# Side-chain preferences of a minibinder for a Bacillota macro domain

The target was a macro domain-containing protein from Bacillota: MIMFVKGDILEARVEAIVNPVNCEGYMGKGLALQVKQLYPKMFNDYSIACKEGRLKIGQVHYFQENEKIILNFPTKDKWRAKSKLSYITDGLPVLRDLLKKLNIKSIAIPPLGCGLGGLKWDEVKQVLLEHLKTVSDTLDIFIYEPI

The starting design was a 94-residue minibinder: PSLEELVDKLFEELAEAAQEKYNEMVEEGVPVKEVLKTFREIWDDLYELLDGVEELIEKGELSIETIDELLEKFPNRPRIQEFIEFIVRKLREQ

Backbone model:
């Protein structure tokens, strides 16, 4: 099932939350900063992965902390760069494979690349629907709209 | 190194300094609300500086002189001024 929702994604009652990140290891503003504060062990693991070159566009990092799975999805290469729609389309197949591997049954997804990344919600929304429809029969997907 | 490479290094060093400040505030036991407020203010400054630099790049006007002129937009932000002065000194040592 796919639902579009508004509200605070950090209050979602789901197994997994997608967190938009860069590949340099910084969580400086917005949702990423809040996730860093709530999940400090996750941030440390993500930061190390970035510094060691183990997280790049088209890959997805994950870490379980406090009964939540945090899925760090790169939407920018460098913290100061803009996003590209191809970063989203490259990462979504990997996200789907990871959802199956981890047997995740509920996930919350933010409007990837639309904040500081500069992507338009209408385009990102289409990409999310196209890629996530193929797994929506086996898990509950809550896509959060930009505020 | 080229001016573009020095600018890239500047933003990397500023991001590392922001992370160090965050870690310092947490280690000192600063209340969470205050940590987040300070860190947000630091990153707001970094993004404002980035916008200025990107505009200079788009116009083909990026130089030591135009970077110095960006300092005038941050007169009461000593951390930004301190980092810019550091980068200008490094450029002059080239």
């Amino acid at each position: 099932m796919i639902m579009f929702v508004k509200g605070d994604i950090l209050e979602a009652r789901v197994e997994a939350i997608v967190n938009p990140v860069n590949c340099e290891g910084y969580m400086g503003k917005g949702l990423a900063l809040q996730v860093k504060q709530l999940y400090p062990k996750m941030f440390n693991d993500y930061s190390i992965a970035c510094k060691e070159g183990r997280l790049k566009i088209g890959q997805v990092h994950y870490f379980q902390e406090n009964e939540k799975i945090i899925l760090n999805f790169p939407t920018k290469d460098k913290w100061r760069a803009k996003s590209k729609l191809s970063y989203i389309t490259d990462g979504l197949p990997v996200l789907r494979d990871l959802l199956k591997k981890l047997n995740i049954k509920s996930i919350a997804i933010p409007p990837l690349g639309c904040g500081l990344g500069g992507l338009k919600w209408d385009e990102v929304k289409q990409v999310l629907l196209e890629h996530l429809k193929t797994v929506s029969d086996t898990l509950d997907i809550f896509i959060y709209e930009p505020i | 190194p080229s001016l573009e490479e020095l600018v890239d290094k500047l933003f990397e060093e500023l991001a590392e300094a922001a992370q160090e400040k965050y870690n310092e505030m947490v280690e000192e036991g600063v209340p969470v609300k205050e940590v987040l407020k300070t860190f947000r203010e630091i990153w707001d400054d970094l993004y404002e500086l980035l916008d200025g630099v990107e505009e200079l790049i788009e116009k083909g006007e990026l130089s030591i002189e135009t970077i110095d002129e960006l300092l005038e937009k941050f007169p009461n932000r000593p951390r930004i001024q301190e980092f810019i002065e550091f980068i200008v000194r490094k450029l002059r040592e080239q």

The site on the target combined loop residues E24 to Y26, G28 to G30, K76, K78 to R80 and L116 with helical residues L33, K36, Q37 and F43. The binder faced it with helices 1 and 2. All structures and binding outcomes described here were computed, not measured. Each round made substitutions in the working design, meaning the best binder up to that point.

## 1. D8W, E16M and Y47I

On helix 1, D8 formed salt bridges with target K78 and R80, and E16 engaged target Y26 and K51. On helix 2, Y47 lay against target K29, W79 and L116, hydrogen-bonding to K76 and the W79 backbone. In the model, the three substitutions appeared to leave the binder far worse at binding. No reliable pose emerged, so contacts could not explain the loss.

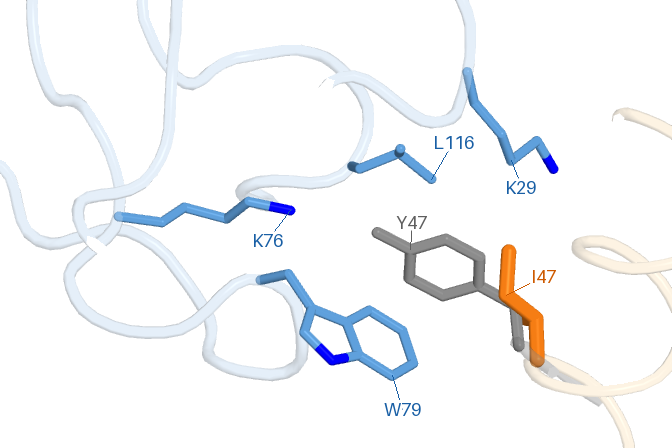
Y47I, overlaid on the earlier design's pose, with the old side chain gray, the new one orange and target K29, K76, W79 and L116 blue. Dashes in these pictures mark polar contacts in a single prediction; the description keeps to bonds found in a majority of the models.

## 2. L50S

L50, on helix 2, rested against target R80. In the L50S variant, predicted binding was far stronger, and this became the working design. Serine kept the contact and added a hydrogen bond, while binder E54 gained a salt bridge to the same arginine. A small polar residue probably suited the charged guanidinium group better than leucine had.

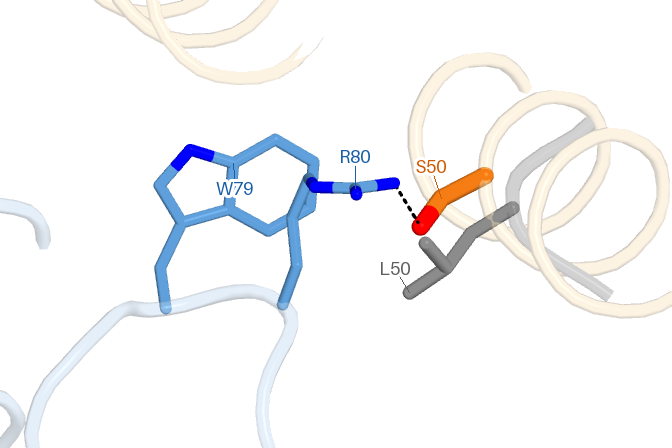
L50S beside target W79 and R80.

## 3. F11Q, E12N and L36W

On helix 1, F11 packed against target W79 and R80, and E12 sat near the like-charged target E24. L36, on helix 2, touched target L33 and Q37. Modelled binding under these substitutions was severely impaired. Q11 no longer reached target W79, although N12 hydrogen-bonded to target W79 and R80, and W36 added contact with target K36. Binder S50 and E54 lost their polar links to target R80, which, with the lost aromatic packing, may explain the decline.

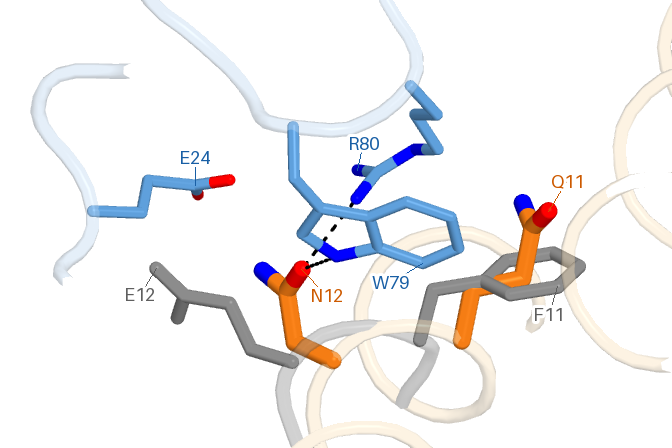
E12N and F11Q with target E24, W79 and R80.

## 4. F11G and A15S

F11 covered target W79 and R80, while A15, a helical turn away, met target Y26 and W79. With both substitutions introduced, computed affinity fell sharply. The binder could not be placed with confidence. Glycine removes the aromatic ring and tends to destabilize helices, but serine may also have contributed.

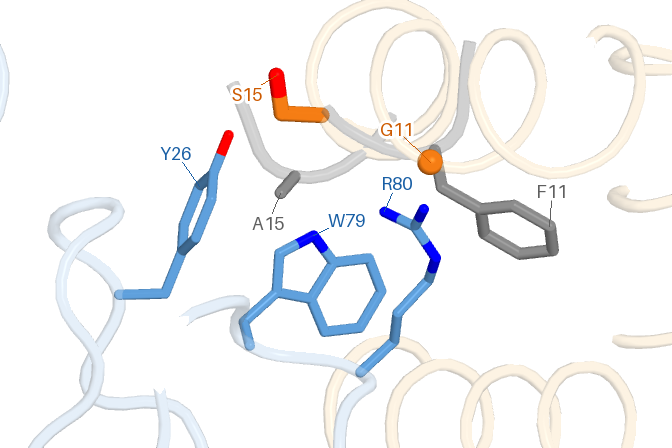
A15S and F11G with target Y26, W79 and R80.

## 5. E12H

E12H replaced the acid lying near target E24. Predicted binding held about steady, and the working design was kept. Histidine packed against target Y26 and hydrogen-bonded to it, but binder D8 now approached target E24, perhaps exchanging one repulsion for another.

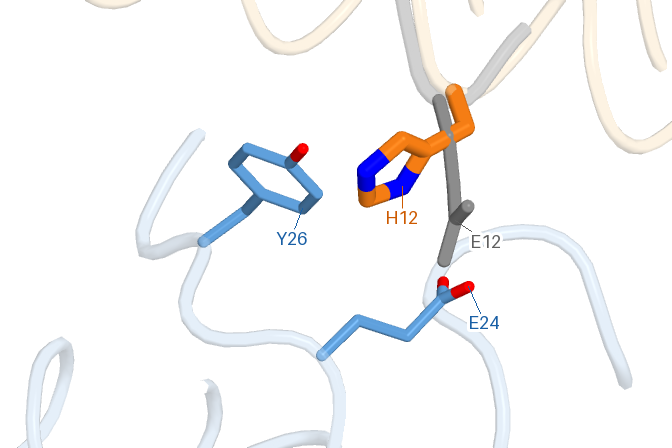
E12H near target E24 and Y26.

## 6. F11M

F11M changed only the residue lying across target W79 and R80. The model indicated that this substitution would probably compromise binding. Methionine touched both partners, suggesting that contact alone was insufficient and that a flat, rigid ring fitted the indole and guanidinium groups better.

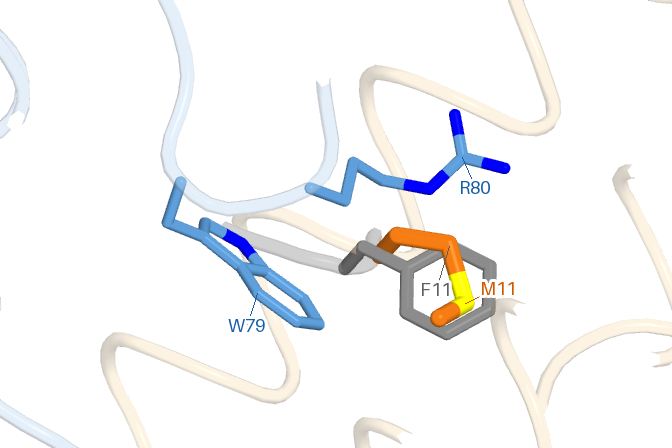
F11M against target W79 and R80.

## 7. E12G, A15L and L36I

E12 neighboured target E24, A15 touched target Y26 and W79, and L36 met target L33 and Q37. Together, the substitutions appeared to make a much poorer binder in the model. L15 and I36 kept those partners, while G12 only grazed target Y26. Binder F11 lost target R80, and binder Y47 lost its packing with target K29 and its backbone hydrogen bond to target W79. The bulkier L15 may have wedged the surfaces apart.

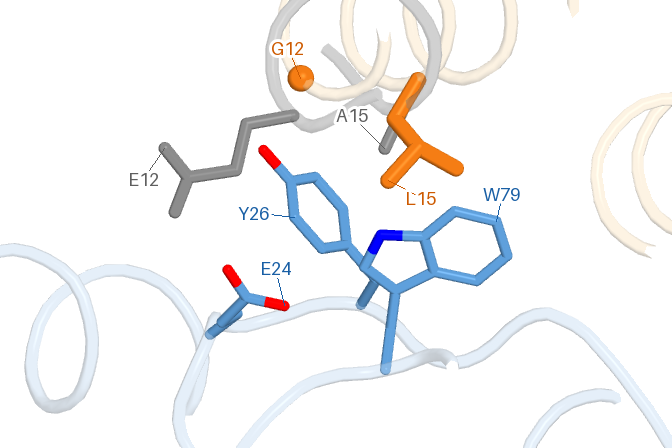
A15L and E12G with target E24, Y26 and W79.

## 8. D8Q, E12K and L36H

D8 paired with target K78 and R80, E12 lay near target E24, and L36 contacted target L33 and Q37. The variant's predicted binding was weaker than the working design's. Q8 kept its partners without the salt bridges, K12 made only glancing contacts, and H36 lost target L33. Reduced charge pairing or poorer hydrophobic packing could each have been responsible.

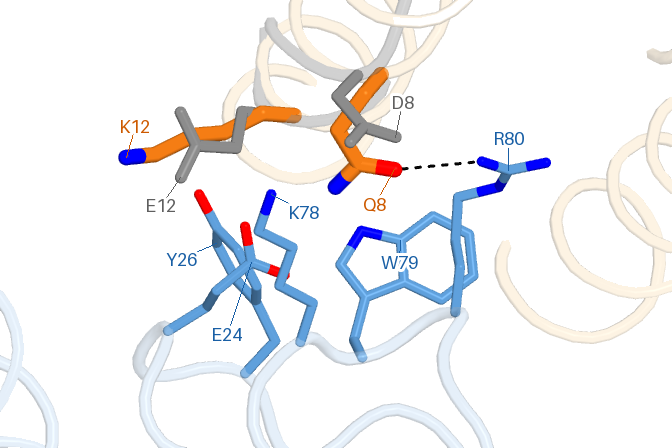
D8Q and E12K with target E24, Y26, K78, W79 and R80.

## 9. A15Y and E54D

A15 sat against target Y26 and W79, and E54, on helix 2, paired with target R80. Computed binding under these substitutions was greatly impaired. Both new residues kept those contacts, but binder D8, Q19 and V32 lost their links to target K78, F43 and Q37, respectively. Such scattered losses suggested that bulk at position 15 had shifted the binder.

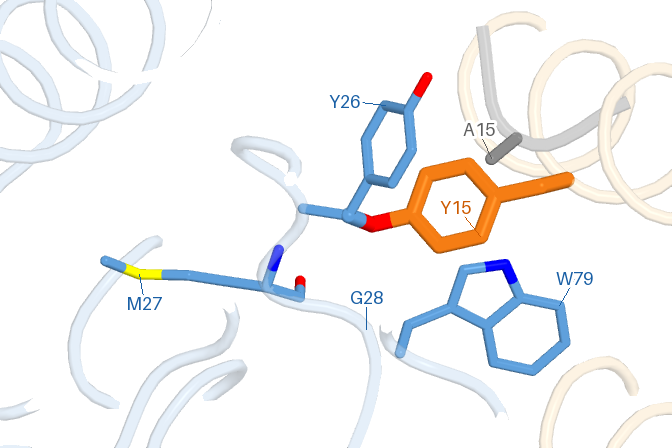
A15Y among target Y26, M27, G28 and W79.

## 10. F39S and E54D

F39, on helix 2, leaned on target L33, while E54 formed its salt bridge with target R80. With the pair introduced, predicted affinity rose substantially, and both substitutions entered the working design. S39 still touched target L33 and added a hydrogen bond to the target G28 backbone, while D54 kept the salt bridge. A polar residue plausibly suited the exposed loop backbone, although neither change was tested alone.

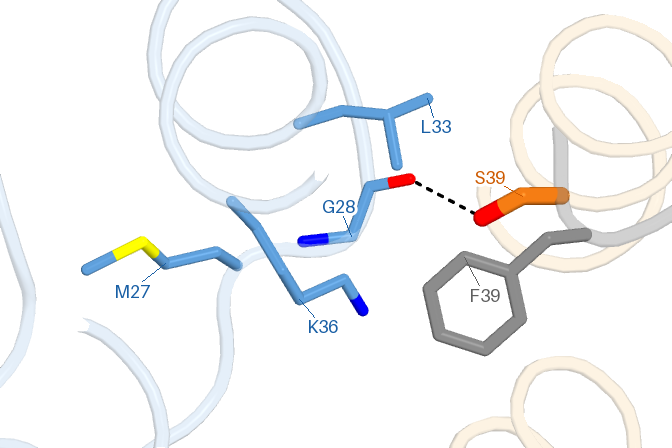
F39S with target M27, G28, L33 and K36.

## 11. E12N, S39Q and R40E

E12 remained near target E24, S39 contacted target G28 and L33, and the adjacent R40 merely brushed target G28, K29 and L33. Modelled binding improved over the working design, and all three substitutions were carried forward. N12 hydrogen-bonded to target E24 and W79. Q39 kept only target L33, but E40 packed against target K29 and L33 and hydrogen-bonded to the G30 backbone. Removing like charges near target E24 and K29 may have helped offset serine's lost hydrogen bond.

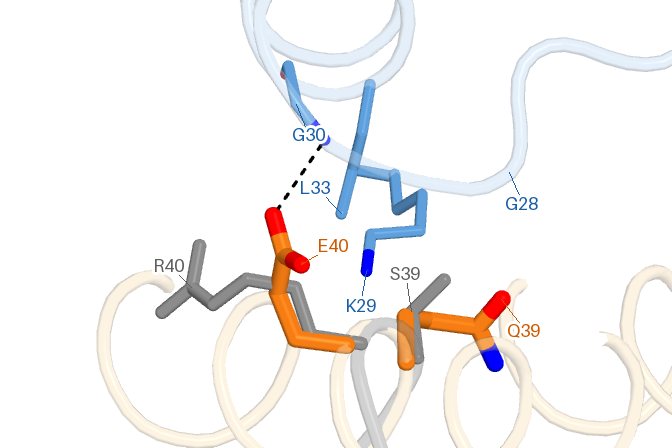
R40E and S39Q with target G28, K29, G30 and L33.

## 12. E16I

E16 lay against target Y26 and hydrogen-bonded to it. The prediction was that E16I would leave binding essentially untouched, and it was not adopted. Isoleucine kept the packing without the hydrogen bond, which was either dispensable or compensated by a new salt bridge between binder E40 and target K29.

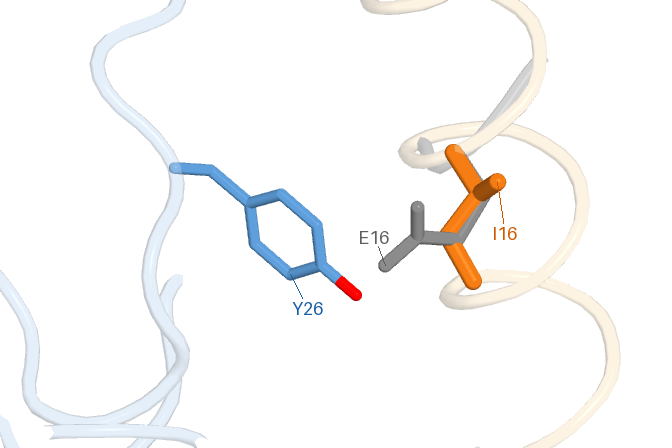
E16I beside target Y26.

## 13. E16D

E16D shortened the same acidic neighbour of target Y26. In the model, the binder appeared no better or worse, so E16 stayed. Aspartate retained both packing and hydrogen bond, suggesting that side-chain length mattered little here.

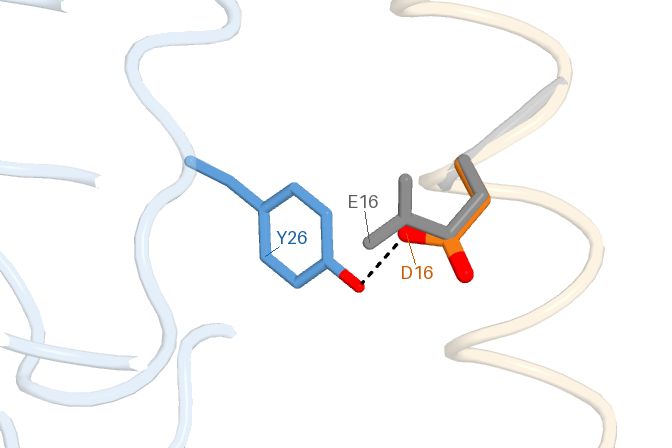
E16D beside target Y26.

## 14. V32L, L36M and Y47D

On helix 2, V32 touched target Q37, L36 met target L33 and Q37, and Y47 engaged target K29, K76, W79 and L116. Predicted binding was about as strong as in the working design, which was retained. L32 and M36 kept their partners, with M36 also reaching target Q34. D47 exchanged the tyrosine's network for a salt bridge to target K29. That charge pair, or the larger hydrophobic residues, may have compensated for the ring.

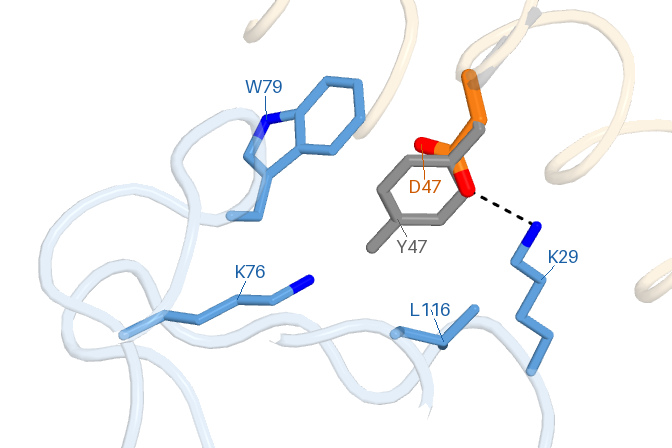
Y47D with target K29, K76, W79 and L116.

## 15. E16P and E40G

E16 contacted target Y26, and E40 engaged target K29, G30 and L33. Computed binding under these substitutions was heavily impaired. P16 touched target Y26 without a hydrogen bond, and G40 scarcely reached the target. Both residues disfavour helices, so distortion probably compounded the lost contacts.

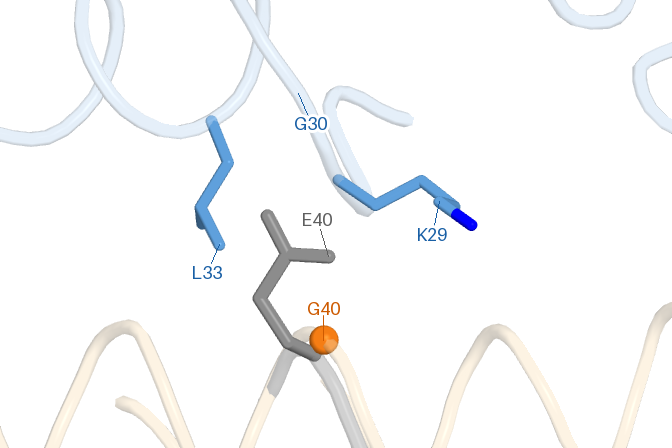
E40G near target K29, G30 and L33.

## 16. N12D, Q19I and W43T

On helix 1, N12 hydrogen-bonded to target E24 and W79, and Q19 touched target Y26 and F43. W43, on helix 2, spanned target Y26, G28, K29 and W79. With these substitutions introduced, predicted affinity fell. D12 restored the like charge near target E24, and I19 lost target F43. T43 gained hydrogen bonds to target Y26 and the G28 backbone but lost target W79. Any of these costs could have outweighed the new bonds.

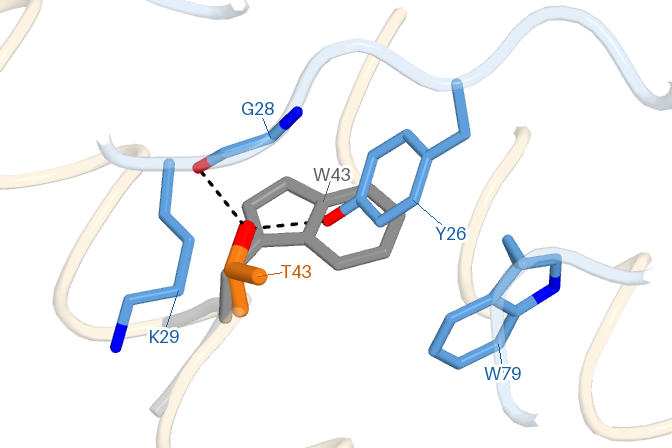
W43T with target Y26, G28, K29 and W79.

## The resulting design and the target's preferences

The best design, from round 11, carried E12N, F39Q, R40E, L50S and E54D. It had a confidently modelled interface and was predicted to bind far better than the start.

Its sequence was: PSLEELVDKLFNELAEAAQEKYNEMVEEGVPVKEVLKTQEEIWDDLYELSDGVDELIEKGELSIETIDELLEKFPNRPRIQEFIEFIVRKLREQ

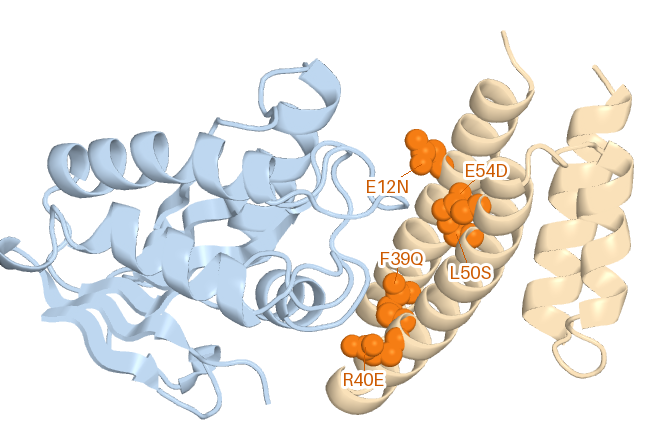
The final complex, with the target pale blue, the binder pale orange and side chains that differ from the start as orange spheres.

The predictions favoured a close-fitting core of binder F11, A15 and W43 over target Y26 and W79. Phenylalanine outperformed methionine at position 11, whereas the case for a small residue at 15 and tryptophan at 43 rested on combined substitutions.

Around this core, they favoured polar complementarity. The clearest example was serine at binder position 50, joined at target R80 by acids at 8 and 54. Less directly, they supported a neutral polar residue at 12, a polar residue at 39, glutamate at 40 beside target K29 and G30, and leucine or methionine at 36 against target L33.

Binder position 16 tolerated isoleucine or aspartate, and 47 tolerated aspartate alongside other changes. The predictions weighed against losing the ring at 11, adding bulk at 15, removing the charge at 8, or placing glycine or proline in the interface helices, although only the first was tested in isolation.